# Reading a minibinder interface on an SCP2 domain

A phenylalanine on a short helix lay at the heart of the site on this target, an SCP2 sterol-binding domain-containing protein from Actinomycetota. An 88-residue minibinder was modelled against it. All structures and binding effects described here were computed, and would need confirming by experiment.

Target sequence: MAVKFLSPEWLSEVTTALENHQGFQDAAREMELAIQFNVLDSPLGDTGYHLMITPQAITIALGIREDLDMTISQSYETAAAIMKGSLNVQSAFITGKIKVSGNLAKLMVHRNGIEQWLAAVSDIDVEY

Starting binder sequence: MSEEEEAVEFLIKILEEMIEYLEKILERLEKGEMTEEEIEELAEQAEGFEDFVKLVASYGEEVEDNEELRKLVKIAFKLIEKAKKKLQ

Backbone model:
Amino acid sequence: MAVKFLSPEWLSEVTTALENHQGFQDAAREMELAIQFNVLDSPLGDTGYHLMITPQAITIALGIREDLDMTISQSYETAAAIMKGSLNVQSAFITGKIKVSGNLAKLMVHRNGIEQWLAAVSDIDVEY
Amino acid sequence: MSEEEEAVEFLIKILEEMIEYLEKILERLEKGEMTEEEIEELAEQAEGFEDFVKLVASYGEEVEDNEELRKLVKIAFKLIEKAKKKLQ
Repeated sequence: MAVKFLSPEWLSEVTTALENHQGFQDAAREMELAIQFNVLDSPLGDTGYHLMITPQAITIALGIREDLDMTISQSYETAAAIMKGSLNVQSAFITGKIKVSGNLAKLMVHRNGIEQWLAAVSDIDVEY
Repeated sequence: MSEEEEAVEFLIKILEEMIEYLEKILERLEKGEMTEEEIEELAEQAEGFEDFVKLVASYGEEVEDNEELRKLVKIAFKLIEKAKKKLQ
């Protein structure tokens, strides 16, 4: 059964997907990165989630925090399209649909881990 | 190739594509071919692009110095400023 995007059920499915994705787990052993994903104009209003990765722990939680390494901001429509695979992340960025702020050096060092994160969550059955 | 060199190569590609996008948008803006909605979107995009290019500039200064990256950063800033002035 599909889980609603940005719901507690979606968060549970993402946690399971990350735990079971070998590529992400391998990348995470060498990561230390905390990212806030802001999602604007969702059915629930302006919302988001954050992903915190260290070699010891992988944590994902709903909500908005401003004290992390990076913030990535996008509309709900953009976030959904990226998750469905109908919009390429690089193209979204080039056309201004994704805004990035914070510690770019940490993001660049860990860019493969972020790609593995997207791959890991791509198979979740999500209702948008 | 080192992780830093790979990151610089990636950032160069992103800036090249952003510059091409900005050049096309500015050409449309100068010809009066943009709707009011598209112009409002460009104002928001320009702010985001400027923030990103500042991050790339800092990366080039603090992590991996690269002549091509520096040149693209300057070009991107000029295009962004040109867009912002036309939107005023």

That phenylalanine was the target's F93, followed by I94 and T95, a loop from G96 to I98, a strand from K99 to S101, and a helix bearing L104, A105, M108 and R111. Residues below 60 in this discussion belong to the binder, which faced the site with its first two helices. Each variant was made from the working design, the best so far, and compared with it.

## The second helix and the target's loop

Put simply, G to F at position 48 with V to L at position 56 was predicted to make the binder stick far less tightly. G48 had made no steady contact, and V56 had only grazed the target's L104. The variant could not be placed reliably. Added bulk may have held the helix off the surface, though either substitution could have been responsible.

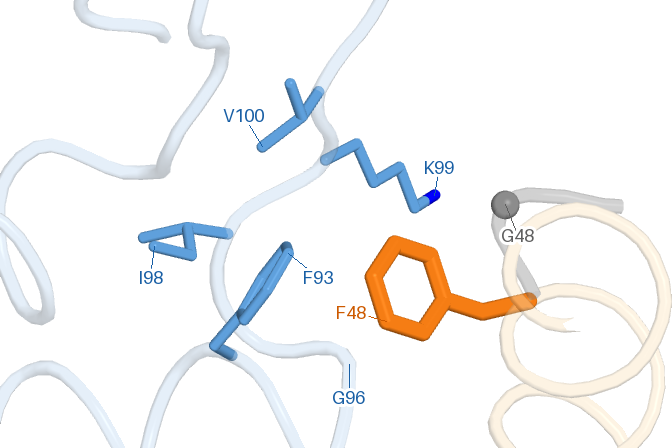
G to F at position 48 near target G96, I98 and K99, with the old side chain gray, the new one orange and target residues blue. Dashes in these pictures mark polar contacts in a single prediction; the description keeps to bonds found in a majority of the models.

Versus the working design, the variant with E to Q at position 44, F to L at position 49 and F to R at position 52 was probably an equally good binder, and was not kept. L49 gave up most of the packing against target I94 and G96. R52 still lay against F93 and added hydrogen bonds to the backbone of F93 and I94, so gains may have offset losses.

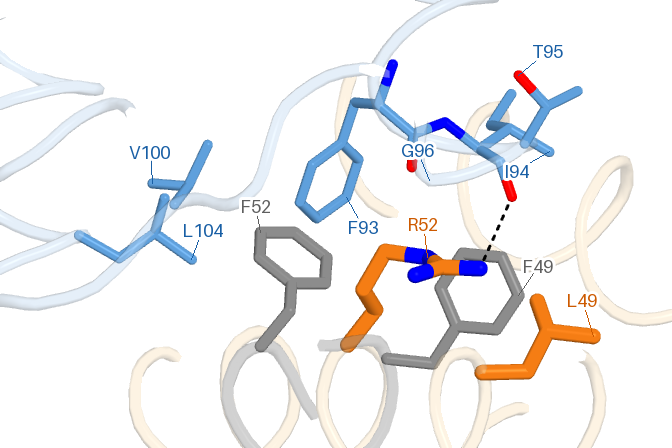
F to R at position 52 and F to L at position 49, near target F93, I94 and G96.

## The hydrophobic surface from F93 to M108

The binder was altered by L to Y at position 11, and its predicted grip was greatly loosened. L11 had nestled against target L104 and M108, whereas the variant found no dependable binding position. A long ring with a polar tip probably did not fit this greasy spot.

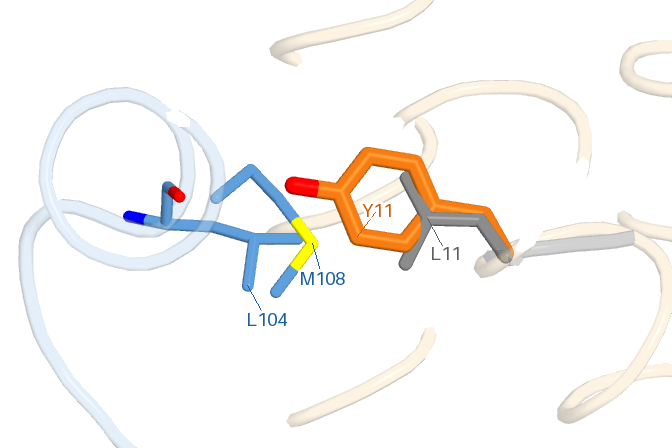
L to Y at position 11, overlaid on the earlier pose beside target L104 and M108.

E to Q at position 3 with L to F at position 55 was expected to make the binder stick much less tightly. E3 had only brushed target R111, while L55 had rested on V100, S101 and L104. No trustworthy arrangement emerged. Crowding at 55 seemed the likelier cause, but was not tested alone.

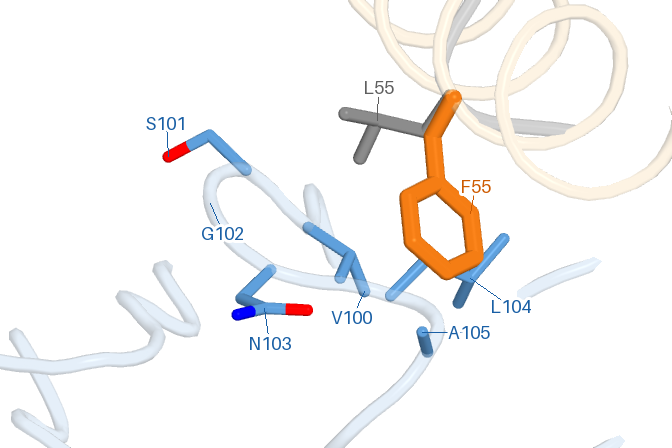
L to F at position 55, overlaid on the earlier pose beside target V100, S101 and L104.

Against the working design, the variant with I to R at position 14 and M to F at position 18 was predicted to be much the weaker binder. Both original residues had touched target F93, and I14 also met Q90. The modelled complex became uncertain, perhaps because a charge and a rigid ring suited this nonpolar patch poorly.

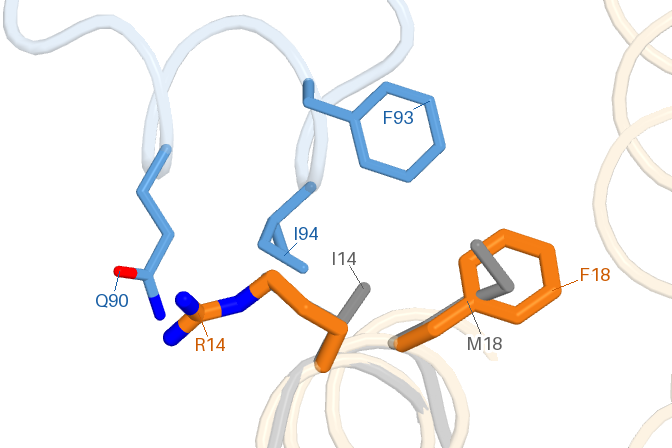
I to R at position 14 and M to F at position 18, overlaid on the earlier pose beside target Q90, F93 and I94.

## Backbone groups around I94

The binder was altered by A to V at position 7, Y to K at position 21 and F to H at position 52. Its computed grip stayed about as it was, and the working design stood. V7 kept the contact with target M108, and K21 lay along I94 and T95. H52 stayed against F93 and hydrogen bonded to the backbone of F93, I98 and V100. Again, new hydrogen bonds at 52 came with no net gain.

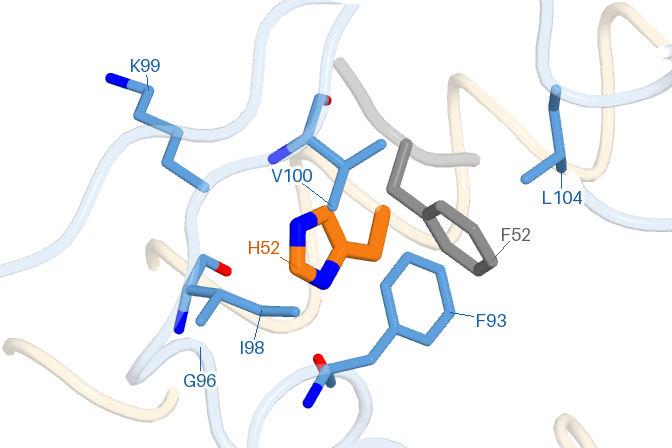
F to H at position 52, near target F93, I98 and V100.

Put simply, F to Q at position 49 was predicted to make the binder stick far more tightly, and this became the working design. The phenylalanine had lain against target I94 and G96. Glutamine instead hydrogen bonded to the backbone of I94 and packed against T95, while the binder's Q45 settled onto T95 and F52 onto V100. Carbonyls at the end of a helix often lack partners, which may be why an amide served better than a ring.

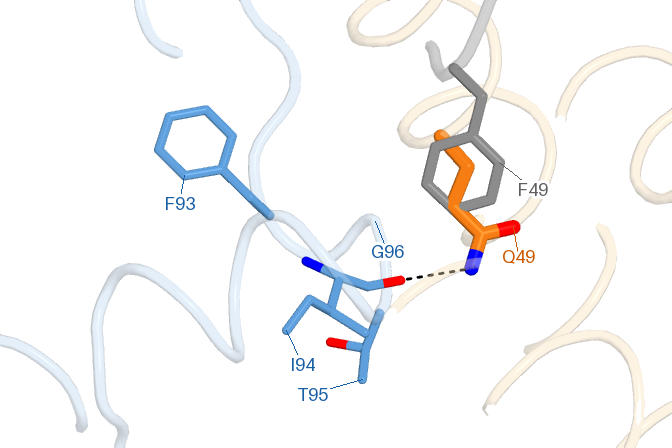
F to Q at position 49, near target I94, T95 and G96.

Versus this new working design, the variant with E to Q at position 17, Q to M at position 49 and F to V at position 52 was probably a far weaker binder. Q17 still touched target I94. M49 kept T95 but could not form the backbone hydrogen bond, and the smaller V52 kept F93 but lost V100. Both losses plausibly mattered.

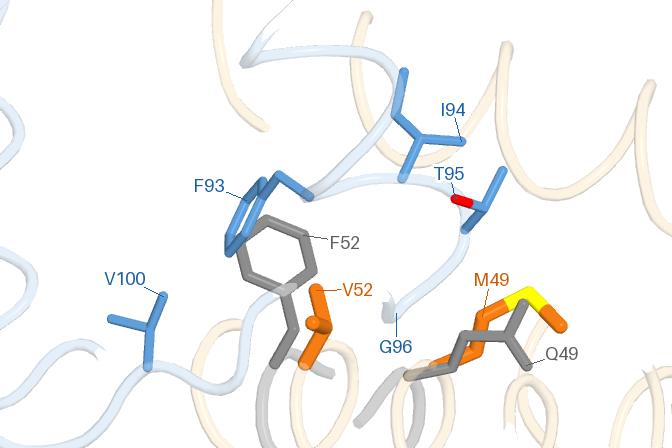
Q to M at position 49 and F to V at position 52, near target F93, I94, T95 and V100.

## The L104 helix

The binder was altered by A to R at position 7, L to I at position 11 and Y to I at position 59, and its modelled grip was greatly loosened. R7 reached target V109 as well as M108, but I11 lost L104, and I59 moved from A105 to L104. Isoleucine branches close to the backbone and may have filled these spaces poorly, though no single substitution could be blamed.

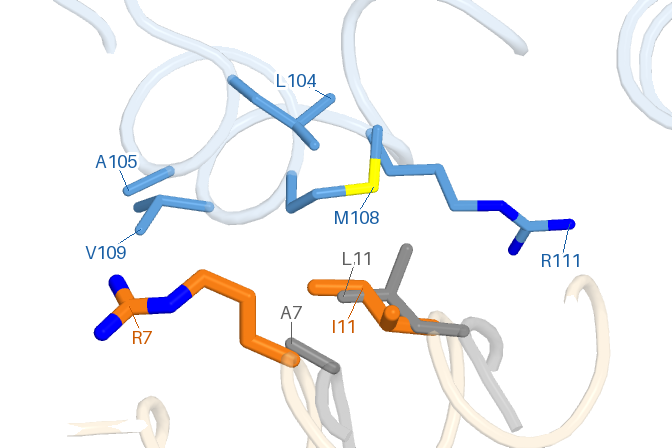
A to R at position 7 and L to I at position 11, near target L104, M108 and V109.

## The rim from I94 to V100

Y to D at position 21 was expected to make the binder stick less tightly. The tyrosine had covered target I94 and T95, which the short aspartate hardly reached. Lost packing, a charge beside nonpolar groups, or both could have explained the decline.

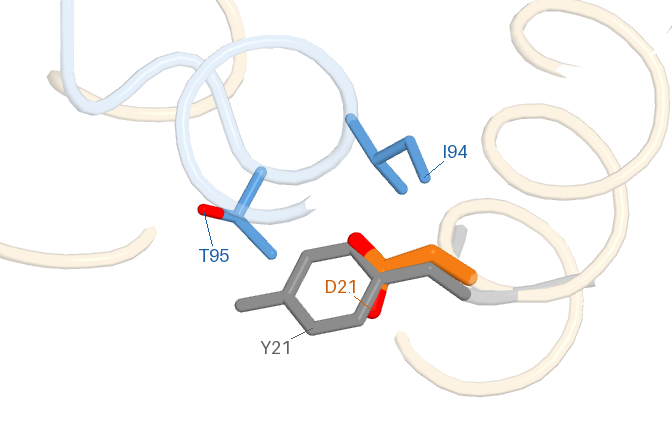
Y to D at position 21, near target I94 and T95.

Compared with the working design, the variant with Y to N at position 21, G to K at position 48 and Q to S at position 49 was predicted to be much the weaker binder. N21 scarcely met target I94, and S49 lost the backbone hydrogen bond. K48 gained packing on G96, I98 and K99, but probably brought unwelcome bulk and positive charge to a lysine-bearing stretch. A new salt bridge from the binder's D51 to K99 did not compensate.

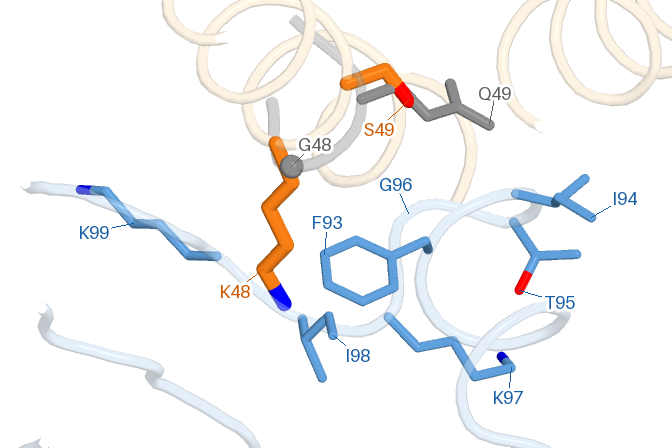
G to K at position 48 and Q to S at position 49, near target I94, G96, I98 and K99.

The binder was altered by E to Y at position 44 and D to T at position 51. Its predicted grip was tightened, and both were carried forward. The two acids had made only glancing contacts. Y44 now lay against target K99, while T51 packed on K99 and V100 and hydrogen bonded to the V100 backbone. Lysine's long hydrocarbon stem offers a packing surface, which the pair appeared to use.

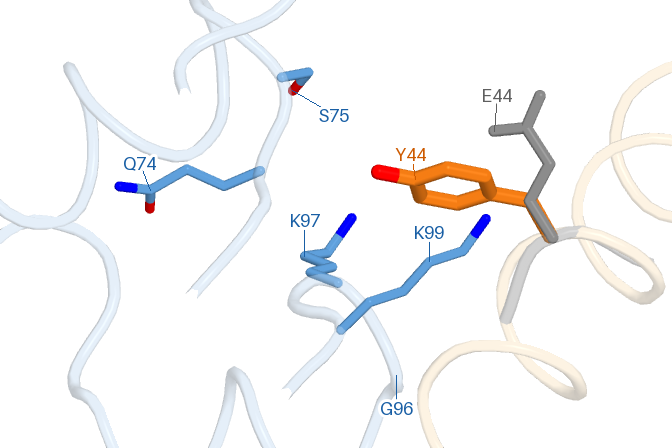
E to Y at position 44, near target G96, K97 and K99.

## The flanks of the site

Put simply, F to Y at position 10, Y to N at position 21 and Q to E at position 45 were predicted to make the binder stick more tightly, and all three entered the working design. Y10 kept target Q90 and M108 and added R111, although the binder's E6 lost its salt bridge there. E45 left T95 for G96 and K97, and both E45 and E41 formed salt bridges with K97. N21 made little contact, so the gain probably came from the other substitutions.

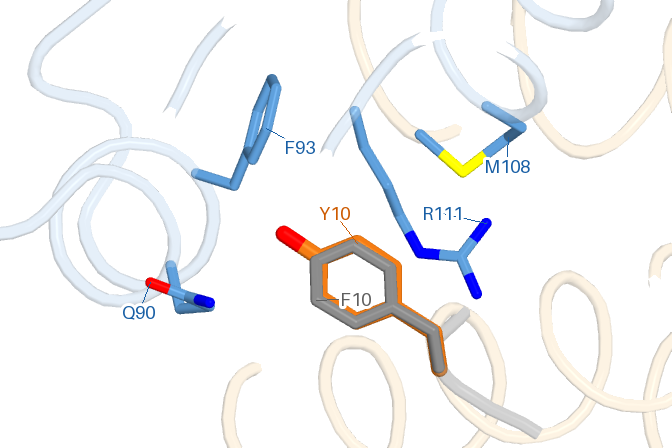
F to Y at position 10, near target Q90, M108 and R111.

Versus the working design, the variant with E to A at position 17 was probably an equally good binder, and was not adopted. Alanine touched target I94 just as glutamate had, suggesting that the carboxylate contributed little.

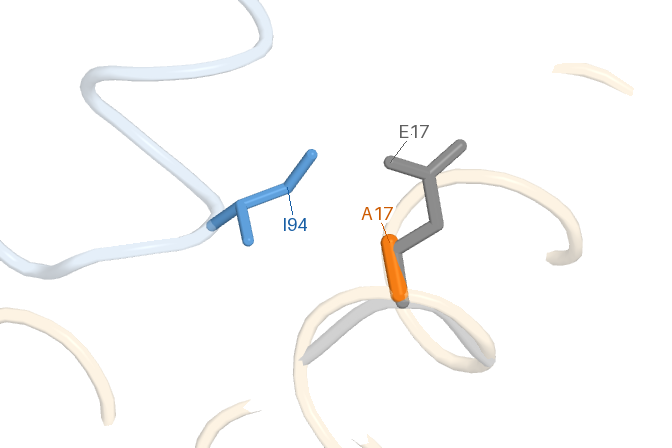
E to A at position 17, near target I94.

The binder was altered by E to H at position 6, G to L at position 48 and Q to K at position 49, and its computed grip was greatly loosened. E6 had only skimmed target R111, but G48 had sat close to the loop and Q49 had bonded to the I94 backbone. The variant had no convincing placement, possibly through crowding at 48 or loss of the amide at 49.

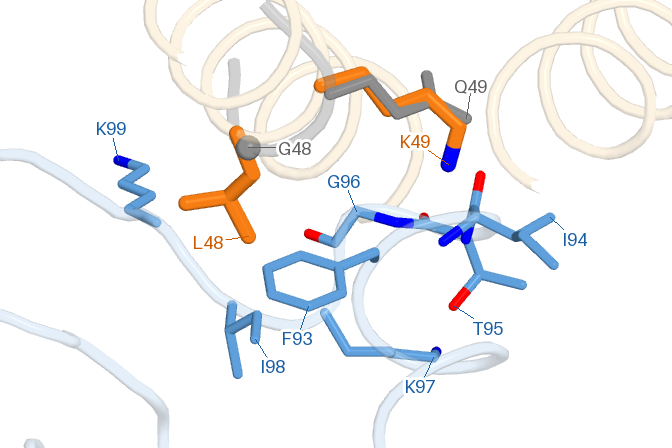
G to L at position 48 and Q to K at position 49, overlaid on the earlier pose beside target I94, G96 and K97.

V to I at position 56 with Y to F at position 59 was expected to make the binder stick less tightly. Both positions kept target L104, and F59 also kept A105, while the binder's I14 shifted from F93 to Q90. The contacts did not clearly explain the decline.

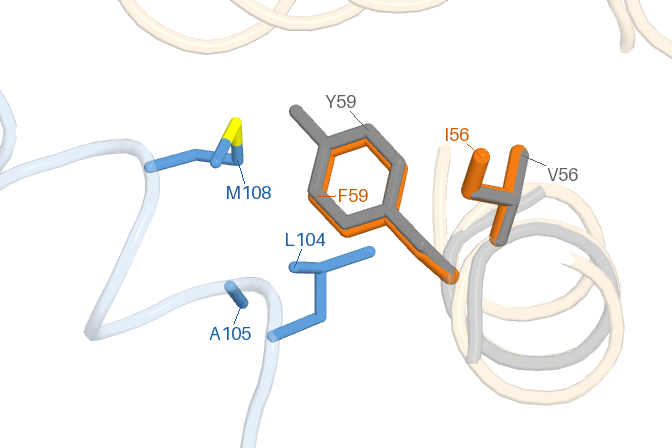
Y to F at position 59 and V to I at position 56, near target L104 and A105.

## What the target wanted

The best design overall carried Y10, N21, Y44, E45, Q49 and T51. It was predicted to bind far better than the start, with a confidently modelled interface.

Final binder sequence: MSEEEEAVEYLIKILEEMIENLEKILERLEKGEMTEEEIEELAYEAEGQETFVKLVASYGEEVEDNEELRKLVKIAFKLIEKAKKKLQ

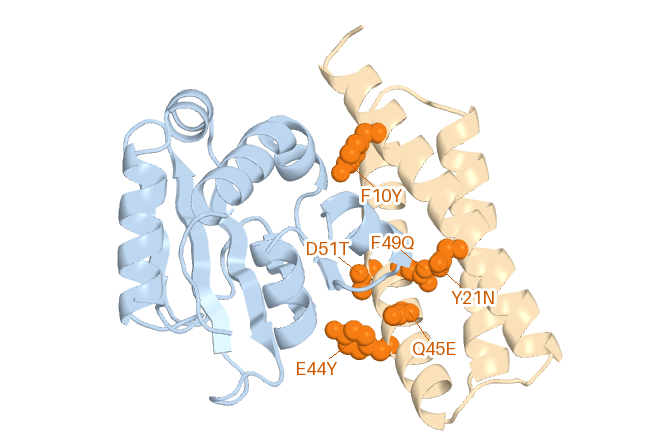
The final complex, with the target pale blue, the binder pale orange and side chains that differ from the start as orange spheres.

The predictions favored a closely fitted nonpolar core: the binder's L11, L55, V56 and Y59 around target L104, with I14, M18 and F52 over F93 and I94. The clearest gain came from glutamine at 49, bonded to the I94 backbone. At the edges, favored combinations placed acids at 41 and 45 beside K97, tyrosine at 44 and threonine at 51 along K99 and V100, and tyrosine at 10 near R111. Position 17 accepted alanine, and 52 accepted histidine or arginine in the combinations tried.

The predictions disfavored tyrosine at 11 and aspartate at 21. They also argued against replacing glycine at 48, giving up glutamine at 49, or adding bulk at 14, 18, 55 or 56, although each of those changes was seen only alongside others.